User: The target is a protein-tyrosine-phosphatase from Xanthomonadaceae: MTHRLLIVCKGNICRSPMAEAIVRARLLRPGMQVASAGLAAMRGFPIDPKAQAALAAHGYDGSDHIARQATKVLMQQSDLVLAMEQRQVAAVLALCPTLRGRVCMLSHWQDGSDIEDPYGRDQRAFDIAFERIESCIRDWRTKL

The starting nanobody, numbered sequentially along its chain, is: EVQLVESGGGLVQAGGSLRLSCVASGITISTNPMAWYRQPPGNERDWVATITPKRPFYADSVKGRFTVSRDNAKNTLYLQMNSLEPEDTATYYCWDPKSKIWGQGTLVTVSS

Predicted starting complex, target first:
């Protein structure tokens, strides 16, 4: 059903690149595309080294990721937009009201709580965010 | 110690070309992403291009006109700039995201 999945966070260097890498490795099917972007993106930056370390420890790879801005056009072209925080869901809807019904939390199939931003914190914070993101994505397997 | 040294800037007329170089020491550029940013006069630094081990990426404003590349034997990052416009006037910096080190910059001035 979902052909174009967009995963958003703030900077597009920590949480959404990890989610993108996990979805690409576990959930892609023929004809499906996954991408990530930031609502206040650090354009041109690669994935945060601690986020890549968390991915690599579990057999994933985000090393070819470059941060990009979640533009109105990019979001409108997506069939589903997944966000890390409730305020990000609200921000997407404010920019693109036509996405009503097509934007929700990554944690939607669990408790719907925010996935805390690990940026600027130690490796443990990144590992916690990774574990939460991977867990949420497992629950999306039958929904995409 | 990581050092990045840009060169190749100068004054060029609109429509012209320049090739910028960034010589790196203290890091190996072939296995890491490397980037070019520019700072127009009176403005913030803005992203131009990034090259990863797999492929280059470009800002929309420079696609089709600029090419980022590297020479691994010389540990040097390049930016080939064609069809230059006055809006391309800026100090150009190379940047190593891993070490978070910037070069000192090289000024490009494009006159009409």
């Amino acid at each position: 059903m979902t052909h174009r999945l967009l995963i958003v966070c703030k900077g597009n260097i920590c949480r959404s690149p990890m989610a993108e890498a996990i979805v690409r490795a576990r959930l892609l099917r023929p004809g499906m595309q996954v991408a990530s972007a930031g609502l206040a993106a650090m354009r041109g930056f690669p994935i945060d080294p601690k986020a890549q370390a968390a991915l690599a420890a579990h057999g994933y790879d985000g090393s070819d990721h470059i941060a990009r801005q979640a533009t109105k056009v990019l979001m409108q072209q997506s069939d589903l937009v997944l966000a890390m925080e409730q305020r990000q869901v609200a921000a997407v809807l404010a920019l693109c009201p036509t996405l009503r019904g097509r934007v929700c939390m990554l944690s939607h199939w669990q408790d719907g709580s925010d996935i805390e931003d690990p940026y600027g914190r130690d490796q443990r914070a990144f590992d916690i965010a990774f574990e939460r993101i991977e867990s949420c994505i497992r629950d999306w397997r039958t929904k995409l | 110690e990581v050092q990045l040294v840009e060169s190749g800037g100068g004054l060029v007329q609109a429509g012209g070309s320049l090739r910028l170089s960034c010589v790196a020491s203290g890091i190996t550029i072939s296995t890491n992403p490397m980037a070019w940013y520019r700072q127009p006069p009176g403005n913030e630094r803005d992203w131009v291009a990034t090259i990863t081990p797999k492929r280059p990426f470009y800002a929309d404003s420079v696609k089709g006109r600029f090419t980022v590349s590297r020479d691994n034997a010389k540990n040097t990052l390049y930016l080939q700039m064609n069809s230059l416009e006055p809006e391309d006037t800026a100090t150009y910096y190379c940047w190593d995201p891993k070490s978070k080190i910037w070069g000192q910059g090289t000024l490009v001035t494009v006159s009409s």

Reply: All structures and binding changes here come from a prediction model and its scoring, not from lab measurements.

User: What happens when the binder gets Arg55 to Tyr and Ala59 to His in CDR2, plus Trp95 to Ile in CDR3?

Reply: Predicted binding is improved, making this the best design so far. Tyr55 rests against target Asp64, whose salt bridge passes from binder Arg55 to Lys54. His59 gains a faint contact with target Arg43. Ile95 only grazes target Phe45, where tryptophan packed, but binder Pro97 now meets that ring. No single replacement can be credited.

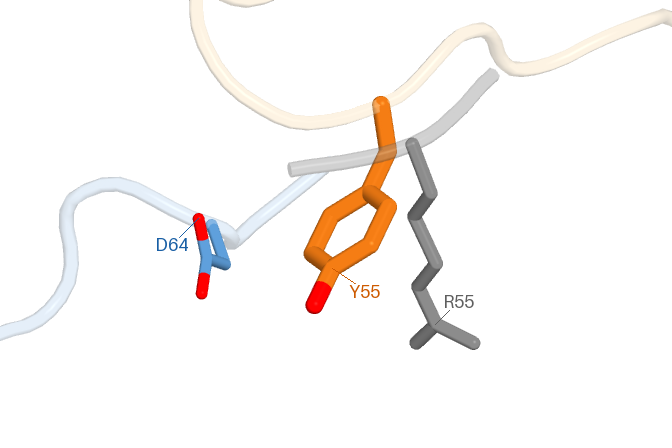
Arg55 to Tyr beside target Asp64, with the old side chain gray, the new one orange and target residues blue. Each close-up shows one of several predicted models, with close polar atoms joined by dashes; the text follows the consensus of the predictions, so the two can differ.

User: What about Phe57 to Trp in CDR2 with Lys100 to Glu in CDR3?

Reply: This design is far inferior by the score. Phe57 lay against target Ile66 and Lys100 brushed target Tyr119, but now the binder cannot be placed reliably. The larger ring, the reversed charge or both could be responsible.

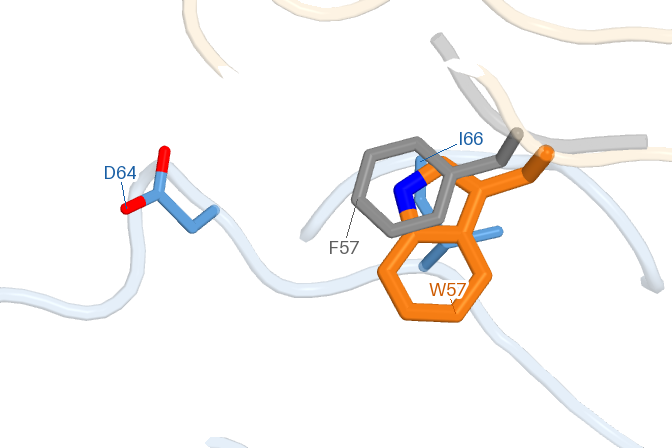
Phe57 to Trp near target Asp64 and Ile66.

User: And Phe57 to Ile alone?

Reply: Predicted binding is sharply reduced, with no dependable binding arrangement. Isoleucine is still hydrophobic, so the contact with target Ile66 probably depends on phenylalanine's particular size and flat shape.

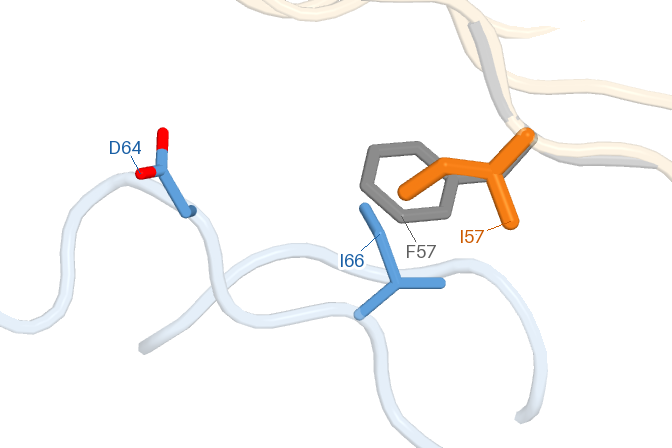
Phe57 to Ile, overlaid on the earlier pose, with target Asp64 and Ile66.

User: How does Pro33 to Ile in CDR1 fare?

Reply: It is predicted to impair binding severely. Binder Pro33 sat against target Pro46, and the new design's placement is uncertain. A bulkier, branched side chain may fit poorly there.

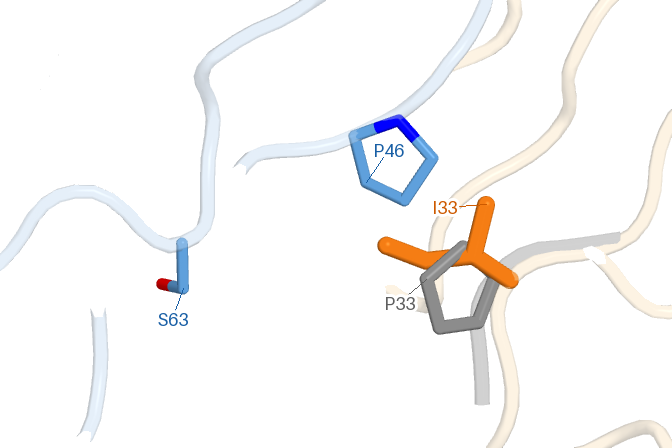
Pro33 to Ile near target Pro46 and Ser63.

User: What about Pro33 to Gly, Tyr55 to Pro and, in CDR3, Pro97 to Ala?

Reply: The combination is much inferior by the score and yields no trustworthy pose. It alters the binder's partners for target Pro46, Asp64 and Phe45 at once. Moving prolines also changes backbone flexibility, so lost packing and altered loop shape are both plausible causes.

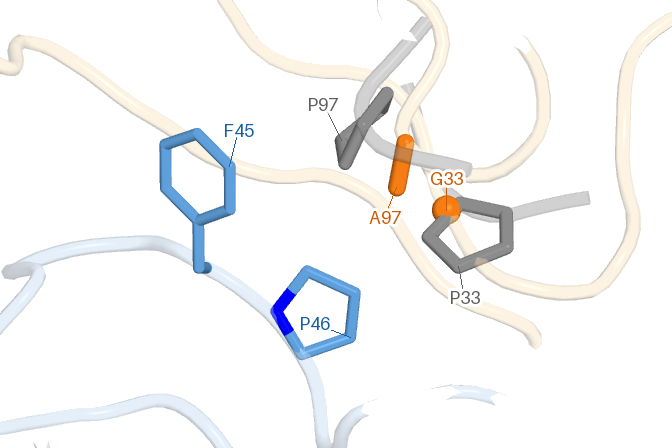
Pro97 to Ala and Pro33 to Gly, overlaid on the earlier pose, with target Phe45 and Pro46.

User: What do Ile95 to Leu and Lys100 to Arg do?

Reply: They are predicted to improve binding greatly, and both carry forward. Leu95 packs against target Phe45, which isoleucine hardly reached. Where lysine only skimmed target Tyr119, Arg100 hydrogen-bonds to it and lies against both it and Phe45. Binder Lys54 also gains a salt bridge to target Asp61. Leucine's different branching and arginine's flat guanidinium group may both suit this aromatic patch, though their shares cannot be separated.

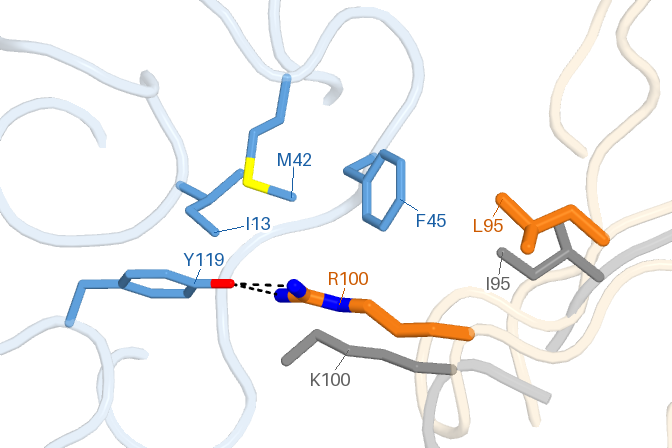
Lys100 to Arg and Ile95 to Leu, with target Ile13, Met42, Phe45 and Tyr119.

User: And Arg100 to Pro?

Reply: Predicted binding is greatly reduced against the best design so far. Pro100 makes no lasting target contact, giving up arginine's packing and hydrogen bond. This suggests that reaching target Phe45 and Tyr119 matters, and proline is too short to do it.

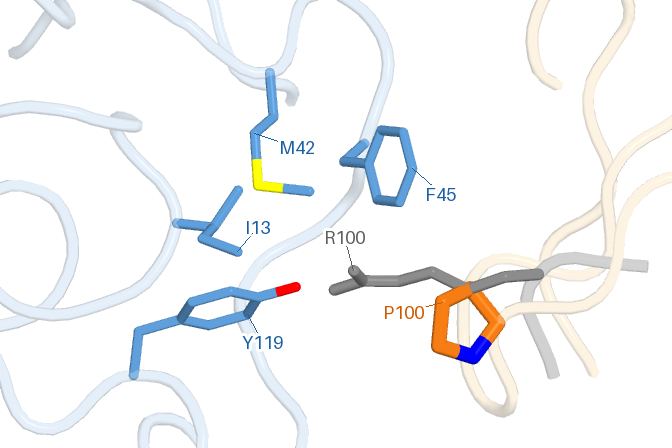
Arg100 to Pro, with target Ile13, Met42, Phe45 and Tyr119.

User: What follows from Thr52 to Glu in CDR2?

Reply: The design is far inferior by the score. Thr52 lightly touched target Ser63, Asp64 and Ile66, while the glutamate version has no reliable placement. A longer, negative side chain may crowd this loop or repel Asp64.

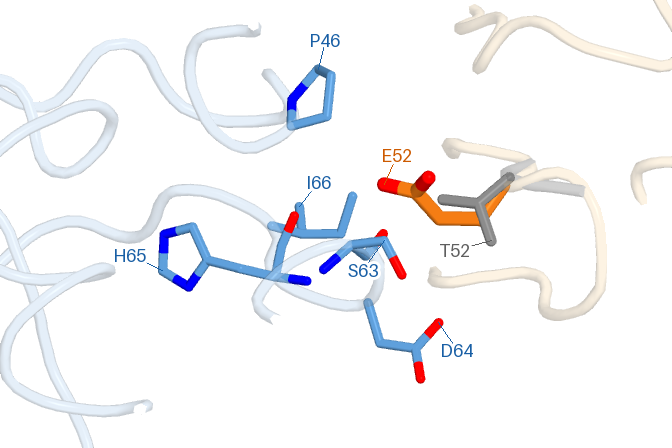
Thr52 to Glu, overlaid on the earlier pose, near target Ser63, Asp64 and Ile66.

User: How about Pro97 to Ile?

Reply: Predicted binding is greatly improved, giving a new best design so far. Like proline, Ile97 contacts target Phe45 and Pro46. Elsewhere, binder Thr52 now meets Pro46, while Lys54 hydrogen-bonds to target Ser63 and Tyr55 leans on it. Lys54 loses its salt bridge to target Asp61, and Arg100 its packing against target Tyr119. Isoleucine may preserve the hydrophobic contact while freeing the backbone to settle differently.

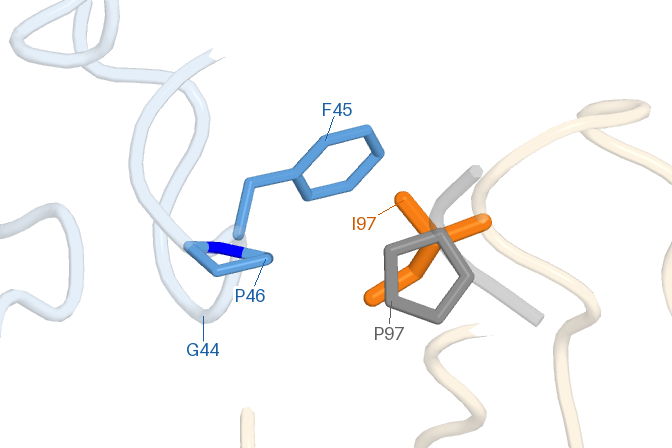
Pro97 to Ile beside target Gly44, Phe45 and Pro46.

User: What about Phe57 to Gln with Leu95 to Gly?

Reply: Together they are predicted to impair binding heavily, leaving the pose unresolved. Phe57 covered target Asp64 and Ile66, and Leu95 met target Phe45. A polar amide and a missing side chain probably weaken the packing at these two sites, but neither effect is isolated.

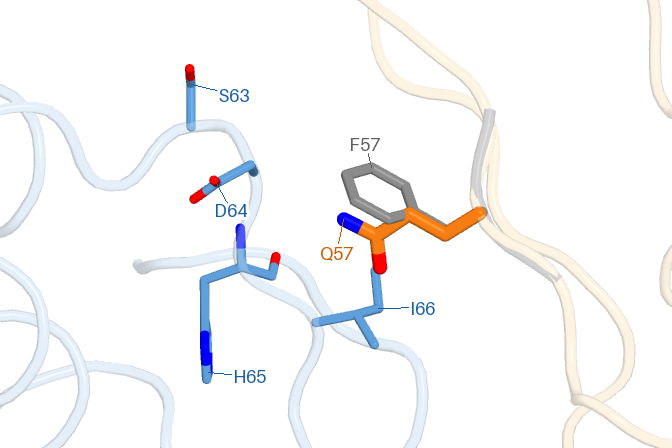
Phe57 to Gln, overlaid on the earlier pose, with target Ser63 through Ile66.

User: And Lys54 to Ser with Phe57 to Tyr, both in CDR2?

Reply: This pair is much inferior by the score. Tyr57 keeps the ring's contacts and adds a hydrogen bond to target Asp64, but the short Ser54 loses lysine's bond to target Ser63. Binder Thr52 no longer packs against target Pro46, nor Tyr55 against Ser63 and Asp64. The new bond apparently cannot offset these losses, which either replacement could cause.

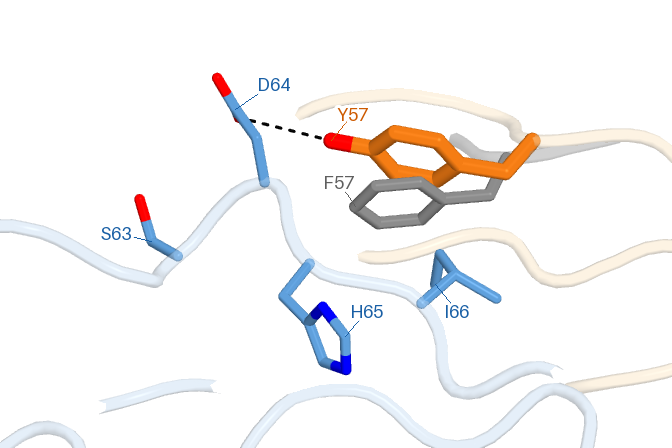
Phe57 to Tyr, with target Ser63 through Ile66.

User: What does Tyr55 to Leu do?

Reply: Predicted binding is reduced. Tyrosine lay across target Ser63 and Asp64, whereas leucine just brushes Asp64. A broad ring seems to cover this polar stretch better than a smaller aliphatic group.

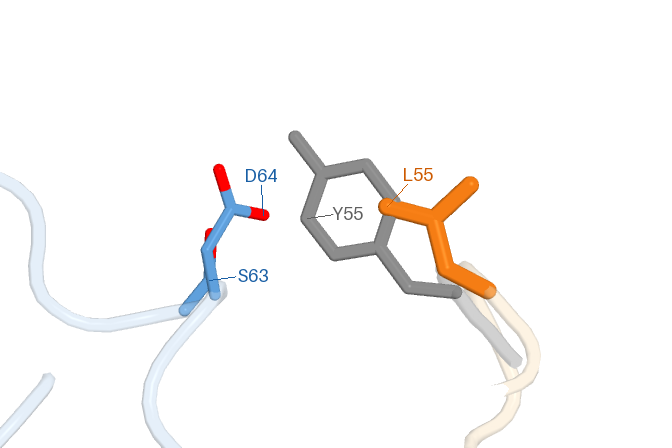
Tyr55 to Leu beside target Ser63 and Asp64.

User: How do Thr50 to Val in CDR2 and Leu95 to Tyr fare?

Reply: They are predicted to impair binding severely, and no credible pose emerges. Thr50 touched target Ile66 and hydrogen-bonded to the backbone of target Gly44, using a hydroxyl that valine lacks. Tyrosine may also fit less well than leucine against target Phe45. Either could explain the drop.

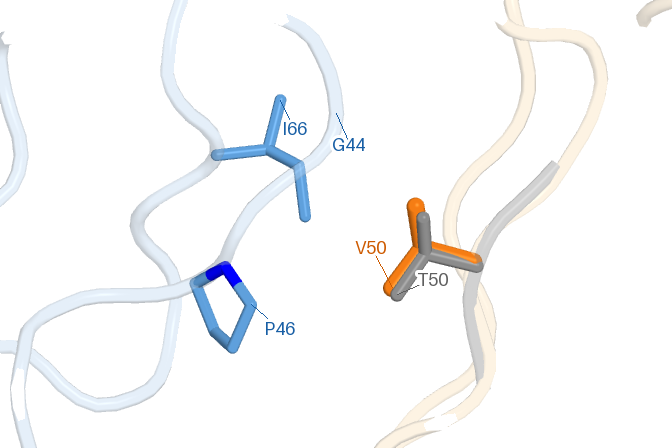
Thr50 to Val, overlaid on the earlier pose, with target Gly44, Pro46 and Ile66.

User: What about Pro33 to Ala, His59 to Ala and Ile97 to Pro?

Reply: The result is inferior by the score. Ala33 still meets target Pro46, Pro97 still meets target Phe45 and Pro46, and position 59 has no steady contact either way. Binder Tyr37 gains packing against Phe45, and Arg100 against target Tyr119. However, Thr52 comes away from Pro46 and Tyr55 from target Ser63. Those contacts arrived with Ile97, which hints that its reversal contributes.

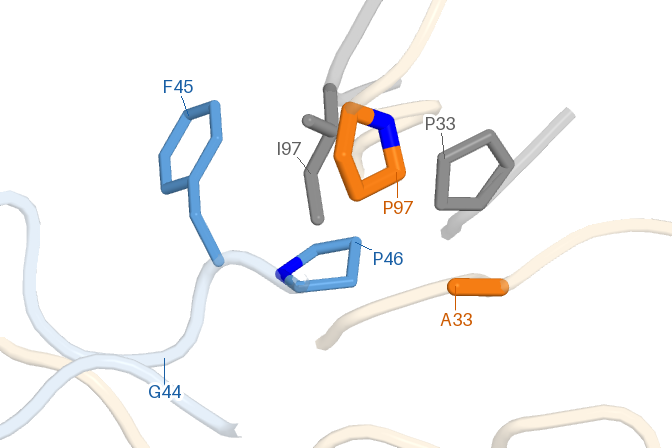
Ile97 to Pro and Pro33 to Ala, with target Gly44, Phe45 and Pro46.

User: And Phe57 to Trp on its own?

Reply: Predicted binding is greatly reduced. Trp57 retains the contacts with target Asp64 and Ile66, but binder Thr52 loses its packing against target Pro46, as does Tyr55 against target Ser63. The larger ring may push the neighbouring CDR2 residues out of position.

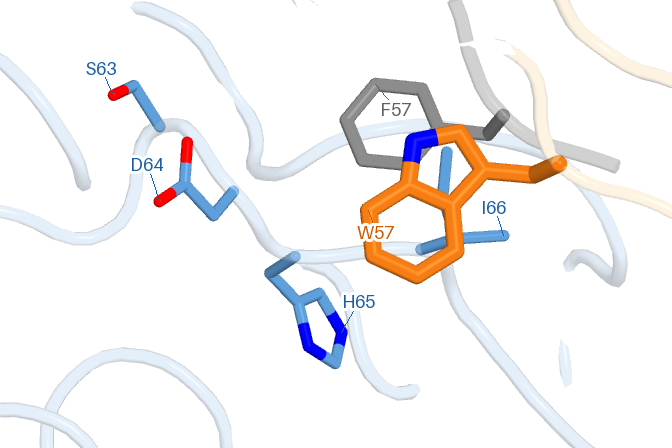
Phe57 to Trp, with target Ser63 through Ile66.

User: Which design is best overall?

Reply: The one carrying Arg55 to Tyr, Ala59 to His, Trp95 to Leu, Pro97 to Ile and Lys100 to Arg. It is far superior to the start by the score, and its interface is confidently predicted.

Its sequence is: EVQLVESGGGLVQAGGSLRLSCVASGITISTNPMAWYRQPPGNERDWVATITPKYPFYHDSVKGRFTVSRDNAKNTLYLQMNSLEPEDTATYYCLDIKSRIWGQGTLVTVSS

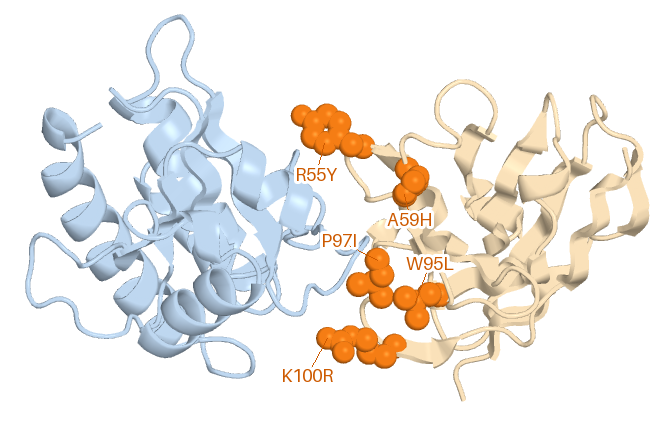
The final complex, with the target pale blue, the binder pale orange and side chains that differ from the start as orange spheres.

User: What does this target want from a binder?

Reply: The predictions favor hydrophobic cover for target Phe45 and Pro46, supplied by binder Leu95, Ile97 and a compact Pro33, with the long Arg100 reaching Phe45 and hydrogen-bonding to target Tyr119. Along target Ser63 to Ile66, they favor phenylalanine at binder position 57 and tyrosine at 55, with Lys54 donating a hydrogen bond.

Binder Tyr37 and Thr50 hydrogen-bond to the target backbone at Arg43 and Gly44, and framework Trp47 rests on target Gly44 and Ile66, although none of these binder residues is tested alone.

The predictions disfavor isoleucine at 33, glutamate at 52, leucine at 55 and proline at 100. Above all, they favor keeping Phe57, since every design that replaces it fares far worse, even with another aromatic ring.